Fitting a nanobody to a UPF0033 domain

A surface that mixes arginines and lysines with leucines and isoleucines poses an awkward chemical problem. Its charged groups are flexible and comfortable in water, so a binder that covers them must replace the hydrogen bonds they lose while also fitting the hydrophobic side chains between them. The target here, a UPF0033 domain-containing protein from Hyphomicrobiales, presented such a surface. All structures and binding outcomes below came from a prediction model, and none was measured.

The target sequence, possibly one domain of a longer protein, was: MTDQAFDHLLDTSGLKCPLPVIRARKLIRTMPSGTRLKIICTDPLAEIDIPHMAATDGHKLMGKGREGDQLWYTLQTA

The starting design, a 126-residue nanobody, was: DVQLVESGGGLVQAGGSLRLSCAASGFTFSSYDMYWGRQAPGKGREWVSGIDGGGIAKAYASSVKGRFTISRDNAKNTLYLQMNNLKPEDTALYYCVKDALPADDYGYGSPDDDYWGQGTQVTVSS

Predicted starting complex, target first:
């Protein structure tokens, strides 16, 4: 649960939407299908934007949570 | 012409540290995302760490997270990789890589179009 396996970590702390989604999409293009990506965000709008991006792009949202001021999401790429 | 010149590699004992540098020229450095790749002997290329044009968003492979720190100095057109607690598994040729598309370009691009430097060798002895 809290110690989720991931292949890559993307930290977008300090960025405002839509930038975290843009950075995630760019990084995912370099990854094989099935790669596990953990994304860290500080903008509360990420709670809407990250799950929406995953659904739109066909990635599986594997987990989400919060550590202090940071929101985190784990995706498995399509 | 785009040029990426890596330096700072060498031979180091396990547990040691190295700092890699990449001097960039021939493009507007701050407008492009940058990353480090590596290739161990007899293996394919592996993505290691990336940083956005502004130096705010940073990404790491899980194998190096917590040990490596990527940074950039846009005034000096230089990309850095601070490598701590080095392990024999980190032995590889390390490449500085320029994203093919500007940082704010949402369009389609192929990673095959990214520009790779010549690399700097890192060898970690046990």
């Amino acid at each position: 649960m809290t110690d989720q396996a991931f292949d890559h970590l993307l930290d977008t702390s300090g960025l405002k939407c839509p930038l975290p989604v843009i950075r995630a999409r760019k990084l995912i293009r370099t990854m094989p299908s099935g790669t596990r990506l953990k994304i860290i965000c500080t903008d509360p709008l990420a709670e809407i934007d990250i799950p929406h991006m995953a659904a739109t792009d066909g990635h599986k949202l594997m987990g989400k949570g919060r550590e202090g001021d940071q929101l985190w999401y784990t995706l498995q790429t399509a | 012409d785009v040029q990426l010149v890596e330096s700072g590699g060498g031979l180091v004992q396990a547990g040691g540290s190295l700092r890699l540098s990449c001097a960039a020229s021939g493009f507007t450095f701050s407008s492009y995302d940058m990353y480090w790749g590596r290739q161990a002997p007899g293996k394919g290329r592996e993505w290691v760490s990336g940083i956005d044009g502004g130096g705010i968003a940073k990404a790491y492979a899980s194998s190096v997270k917590g040990r490596f720190t990527i940074s950039r100095d846009n005034a000096k057109n230089t990309l850095y990789l601070q490598m701590n607690n080095l392990k024999p598994e980190d032995t590889a040729l390390y490449y500085c890589v320029k994203d093919a598309l500007p940082a704010d370009d949402y369009g389609y691009g192929s990673p095959d179009d990214d520009y790779w430097g010549q690399g700097t060798q890192v060898t970690v002895s046990s």

Residues are numbered sequentially along each chain, with no antibody numbering scheme. Each round altered the best nanobody so far, the working design, and was compared with it. At the outset the model could not place the nanobody on the target with confidence.

Round 1 made Gly53→Ala/Gly109→Tyr, in CDR2 and CDR3 respectively, and the result scored below the working design. The placement stayed uncertain, so there were no contacts to interpret. Glycine allows backbone turns that other residues resist, and losing it may have strained either loop.

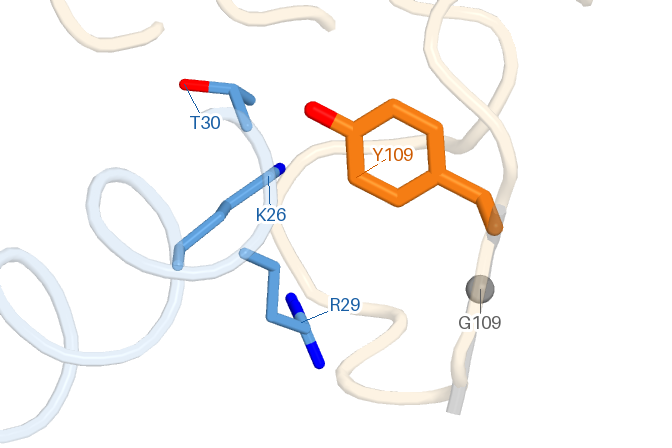
Gly109→Tyr near target Lys26, Arg29 and Thr30, with the old side chain in gray, the new one in orange and target residues in blue. Throughout, dashed lines are the polar contacts of just the one model drawn; a bond that most other predictions lack is treated as absent in the text.

In round 2, Tyr108→Phe in CDR3 left predicted binding about the same. The change kept the ring and removed its hydroxyl, and the phenylalanine made no consistent contact with the target. The working design retained its tyrosine.

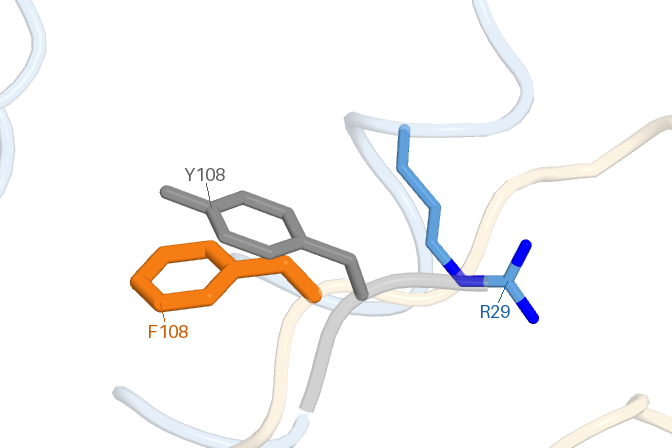
Tyr108→Phe, with target Arg29.

Round 3 combined Ile56→Leu in CDR2 with Tyr108→Arg in CDR3, and the model found this version less likely to bind. Neither residue had a dependable position on the target. An added positive charge could be unwelcome near a basic surface, but its effect could not be separated from that of the leucine.

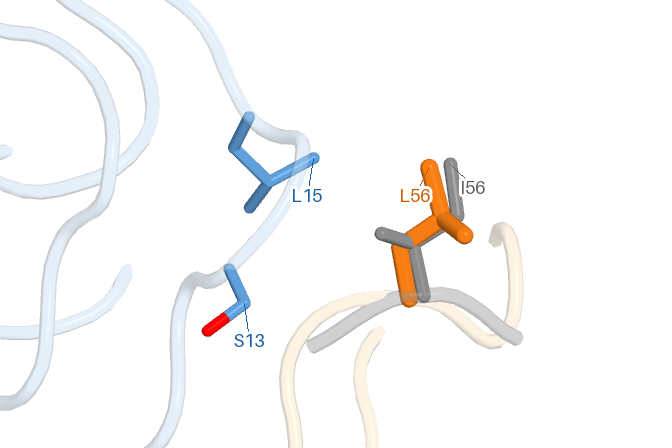
Ile56→Leu, with target Ser13 and Leu15.

Ile56→Arg, in round 4, gave a predicted loss. A compact hydrophobic side chain in CDR2 became a long, charged one, and the docking remained too uncertain to show why that hurt.

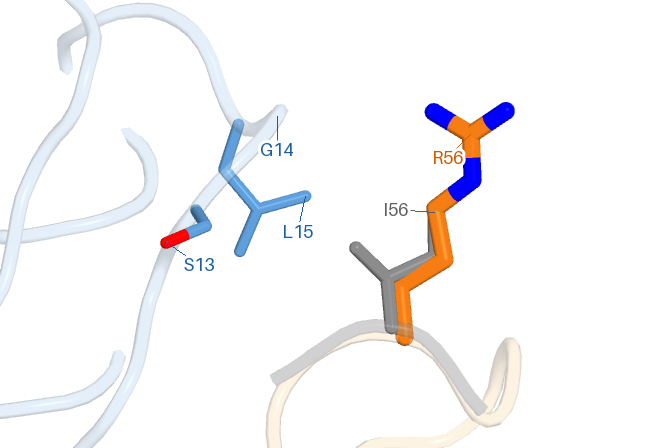
Ile56→Arg beside target Ser13, Gly14 and Leu15.

Round 5 tried Lys58→Phe in CDR2 with Gly109→Glu in CDR3, and the pair scored below the working design. Both changes made the nanobody more negative, yet no reliable complex appeared. Shifting the net charge was apparently not enough.

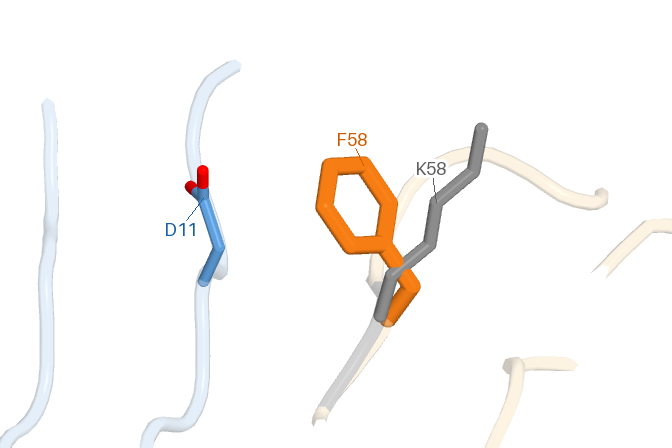
Lys58→Phe, with target Asp11.

With Lys58→Asn in round 6, the nanobody was predicted to bind more weakly. The CDR2 side chain became shorter and neutral, but without a settled binding mode no contact could account for the drop.

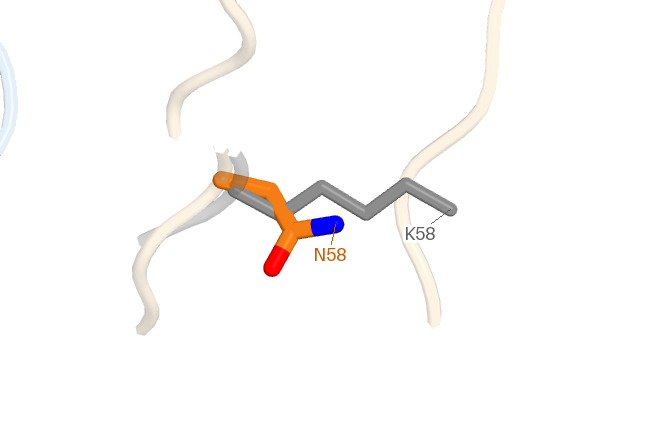
Lys58→Asn, with the old binder superimposed on the new pose and no target residue near enough to draw.

Round 7 introduced Tyr106→Arg in CDR3 and scored level with the working design. Where the tyrosine had had no reliable position, the arginine lay against target Ile22. The carbon stretch of an arginine can cover a hydrophobic neighbor, but this brought no predicted benefit and the change was not kept.

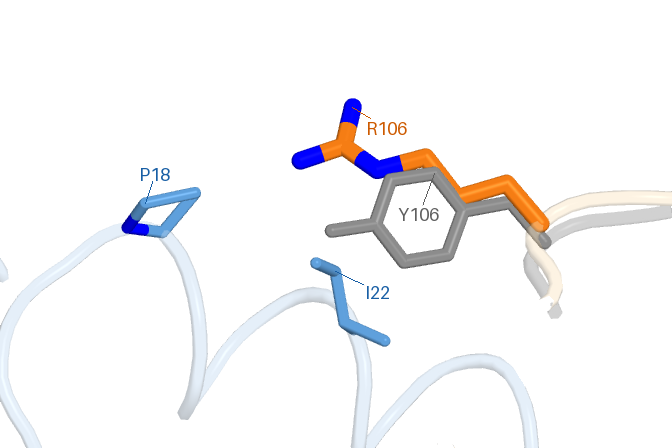
Tyr106→Arg beside target Pro18 and Ile22.

In round 8, Ile56→Arg in CDR2 was joined by Ala103→Asp in CDR3, for a predicted loss. The complex was again ill defined. Since the arginine had already scored poorly alone, this said little about the aspartate.

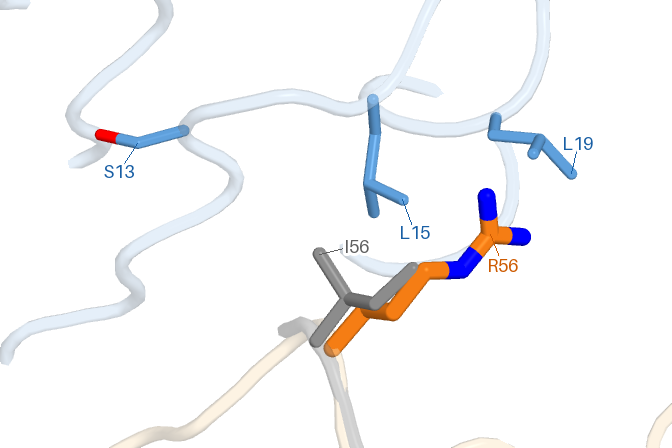
Ile56→Arg, with target Ser13, Leu15 and Leu19.

Round 9 paired Asp33→Asn in CDR1 with Tyr106→Lys in CDR3, leaving the nanobody less likely to bind, by the model. Both changes made it more positive, which might have repelled the basic target surface. No trustworthy contacts supported that idea, and arginine at 106 had been harmless.

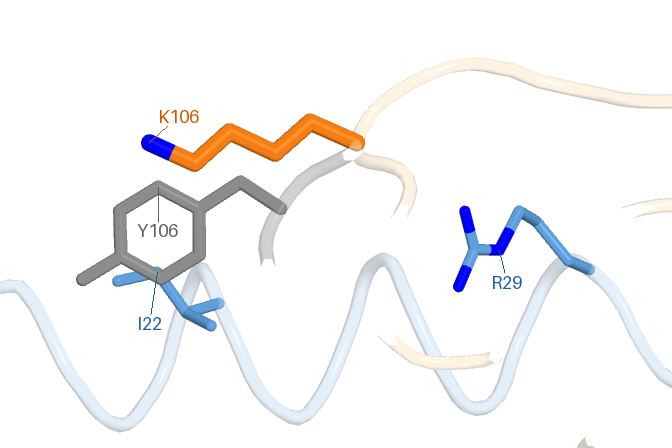
Tyr106→Lys, with target Ile22 and Arg29.

Round 10 tested Gly109→Tyr alone, and it scored below the working design. The placement was still unresolved, but this CDR3 change was evidently unfavorable even without Gly53→Ala. Every replacement of Gly109 had come with a loss, which hinted that the loop needed its flexibility or small size.

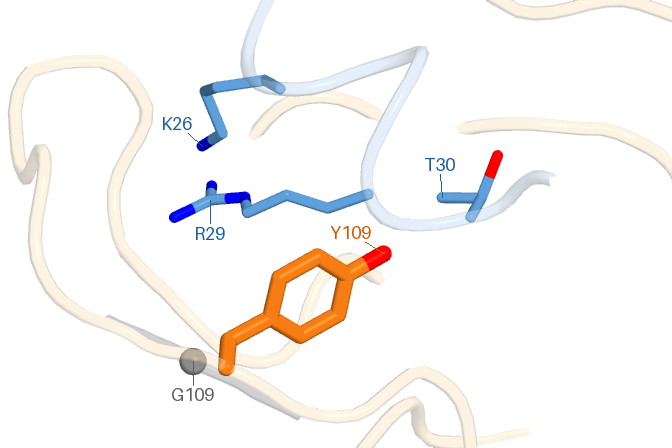
Gly109→Tyr near target Lys26, Arg29 and Thr30.

Ala59→Phe, the CDR2 change of round 11, was predicted to weaken binding. A ring needs much more room than a methyl group, though the model gave no dependable arrangement in which to check for crowding.

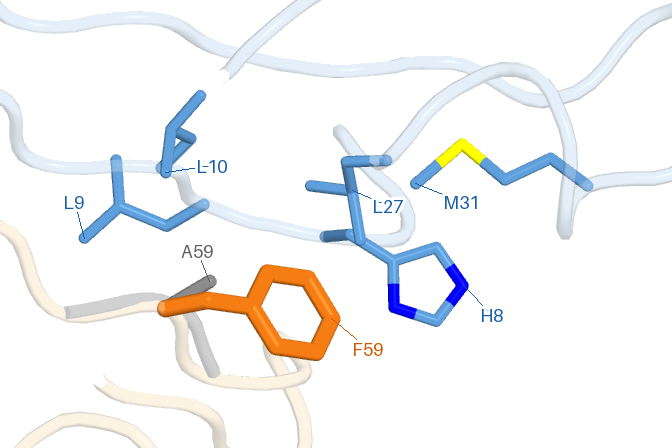
Ala59→Phe among target His8, Leu9, Leu10, Leu27 and Met31.

Round 12 brought Asp33→Val in CDR1 and Ala57→Gly in CDR2, and the outcome was a predicted loss. One change removed a charge and the other loosened the backbone. With the docking still uncertain, neither could be singled out, and the starting sequence remained the working design.

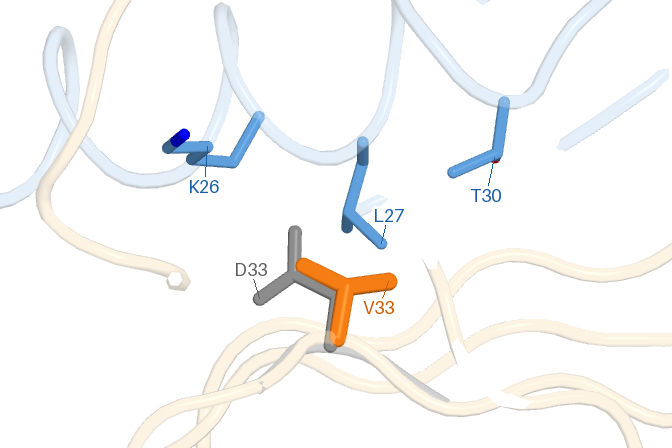
Asp33→Val, with the old binder superimposed on the new pose, near target Lys26, Leu27 and Thr30.

Round 13 made Asp99→Asn/Pro102→Phe, both in CDR3, and the nanobody was predicted to bind far more tightly. It now had a defined place on the target. Asn99 hydrogen-bonded to target Arg29, and the backbone of Phe102 to target Lys26, both on the same helix. Proline restricts the backbone, so replacing it may have let the loop settle against that helix. Simple charge attraction would not explain the gain, since an acid had been removed from a position that now met an arginine. The two changes shared the credit and both entered the working design.

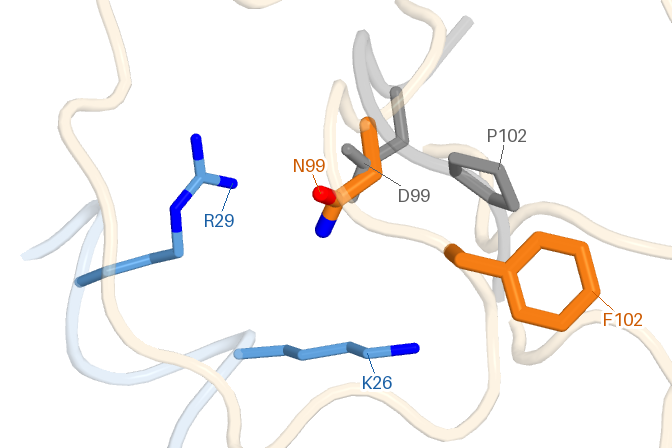
Asp99→Asn/Pro102→Phe, with target Lys26 and Arg29.

In round 14, Ala59→Gly in CDR2 and Ala103→Thr in CDR3 together scored above the working design. Ala59 had rested on target Leu10, whereas the glycine only grazed Leu9 and Leu10. The backbone of Ala103 had hydrogen-bonded to target Arg23 and Lys26. Threonine kept the backbone bond to Arg23 and added another through its hydroxyl.

The surrounding contacts shifted too. Nanobody Asp104 gained a salt bridge with target Arg23, the Asp105 backbone took up Lys26, and Tyr106 came to rest on Pro18. In exchange, nanobody Asp33 lost its salt bridge to Lys26, while Leu101 and the Ser110 backbone let go of Arg29. This suggested that CDR3 had reseated itself more favorably along the helix, though either change could have been responsible. Both were carried forward.

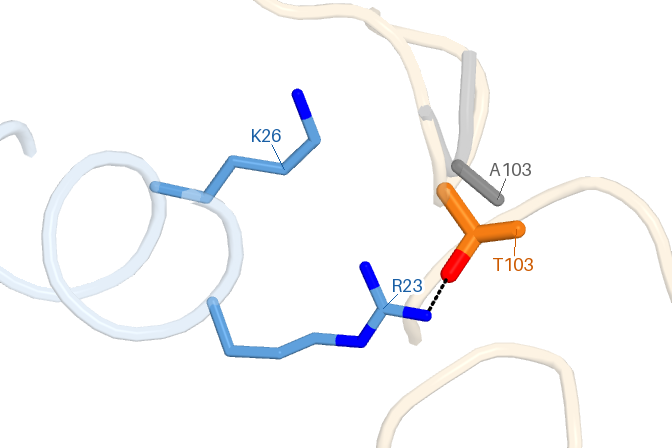
Ala103→Thr, with target Arg23 and Lys26.

Round 15 tried Lys58→Phe by itself, and predicted binding was essentially unchanged. Lysine and phenylalanine made the same backbone-to-backbone hydrogen bond with target Asp11, and the ring also leaned against that residue. CDR2 seemed to meet the target strand here chiefly through its main chain, with little to gain from a ring beside an acid. Lys58 stayed.

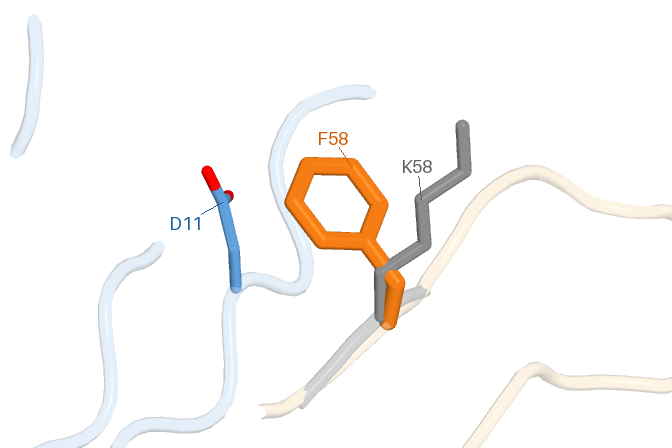
Lys58→Phe beside target Asp11.

Gly107→Glu in CDR3, in round 16, made the nanobody more likely to bind, by the model. Like the glycine, the glutamate only brushed target Lys26, so its own contacts did not explain the gain. Next door, nanobody Tyr108 lost a hydrogen bond to target Arg25 and came to lie against Arg29. The glutamate may have steadied the loop or offered longer-range attraction to the basic helix. It joined the working design.

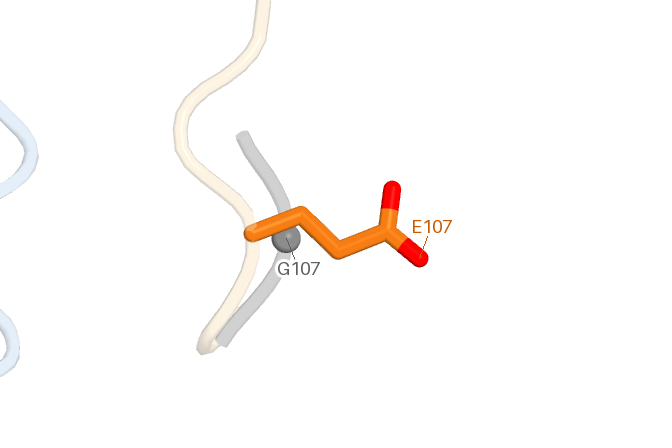
Gly107→Glu, with no target residue near enough to draw.

Round 17 made Tyr108→Asp in CDR3, and the predicted loss was large. The tyrosine had nestled among target Arg25, Ile28, Arg29 and Asp57, hydrogen-bonding to Asp57 and His59 with its side chain and to Arg29 with its backbone. The aspartate kept only a glancing contact with Arg25. It was probably too short to fill the space, and its charge would have suited neither Ile28 nor Asp57. Phenylalanine had been neutral here in round 2, but that was before the nanobody had a defined position, so the value of the hydroxyl in this arrangement remained untested.

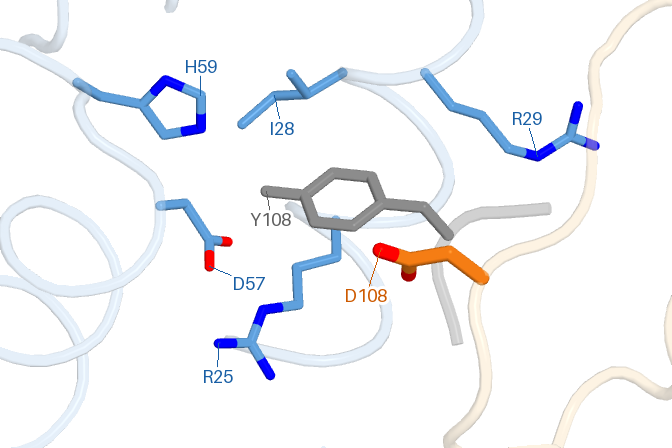
Tyr108→Asp among target Arg25, Ile28, Arg29, Asp57 and His59.

With Asn99→Ser/Asp114→Asn in round 18, both in CDR3, the nanobody scored far below the working design. Asn99 had hydrogen-bonded to target Arg29 and Asp114 had formed a salt bridge with it, but neither replacement held a lasting contact. Nanobody Tyr108 also lost its contact with Arg25 and its backbone bond to Arg29. New backbone bonds, from nanobody Thr103 to Lys26 and from Gly109 to Arg29, did not compensate. Shortening one partner of Arg29 and neutralizing another probably undid an anchor, although the share of each change was unknown.

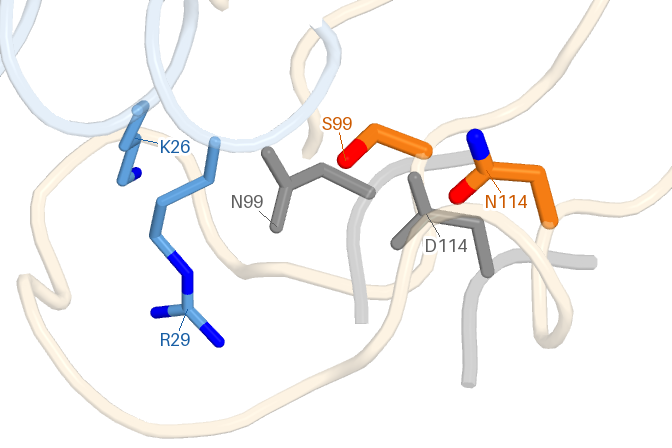
Asn99→Ser/Asp114→Asn, with target Lys26 and Arg29.

In round 19, Thr103→Asp in CDR3 was predicted to bind far more weakly. The aspartate kept the backbone bond to target Arg23 and added one to Lys26, but its carboxylate formed no salt bridge. Meanwhile nanobody Asp104 lost its bridge to Arg23, and the Asp105 backbone lost Lys26. Alanine had shown a similar pattern, so threonine may have been better at holding the loop where those neighbors could engage. Another acid beside Asp104 and Asp105 could also have added repulsion within the loop.

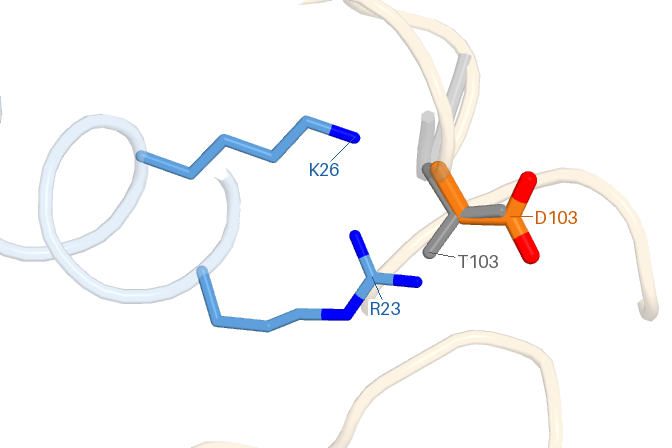
Thr103→Asp, with target Arg23 and Lys26.

The best design overall was the one from round 16, carrying Ala59→Gly/Asp99→Asn/Pro102→Phe/Ala103→Thr/Gly107→Glu. It scored far above the start, and its predicted interface was confident.

Its sequence was: DVQLVESGGGLVQAGGSLRLSCAASGFTFSSYDMYWGRQAPGKGREWVSGIDGGGIAKGYASSVKGRFTISRDNAKNTLYLQMNNLKPEDTALYYCVKNALFTDDYEYGSPDDDYWGQGTQVTVSS

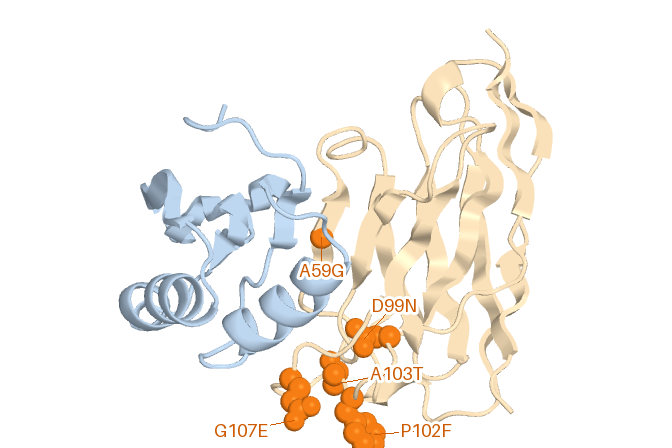
The whole final complex, with the target in pale blue, the binder in pale orange and side chains that differ from the start as orange spheres.

The predictions favored a binder that laid CDR3 along the target's basic helix and gave its charged residues well-placed partners. Target Arg29 was held by the amide of nanobody Asn99 and the acid of Asp114, with Tyr108 and Pro111 against it. Target Arg23 paired with the acids of nanobody Asp52 and Asp104 and with the Thr103 backbone, while Lys26 met the Asp105 backbone. The clearest side-chain preferences were for tyrosine over a short acid at 108, between the helix and target Asp57 and His59, and for neutral threonine over aspartate at 103. Glutamate was favored over glycine at 107, apparently indirectly. Phenylalanine at 102 and glycine at 59 arrived in successful pairs but were never tested alone.

Away from the charges, the modelled interface relied on backbone pairing and hydrophobic cover. Nanobody Lys58, Tyr60 and Ser62 bonded main chain to main chain with target Asp11, Leu9 and Asp7, respectively. Nanobody Trp47 covered target His8 and Leu27, Ile56 covered Leu15, and Tyr106 covered Pro18 and Ile22. The predictions argued against stripping Arg29 of its partners and, less firmly because the docking was then uncertain, against arginine at 56 or a bulky ring at 59 or 109. They also argued against adding acids merely because the helix was basic, since aspartate at either 103 or 108 brought a large predicted loss.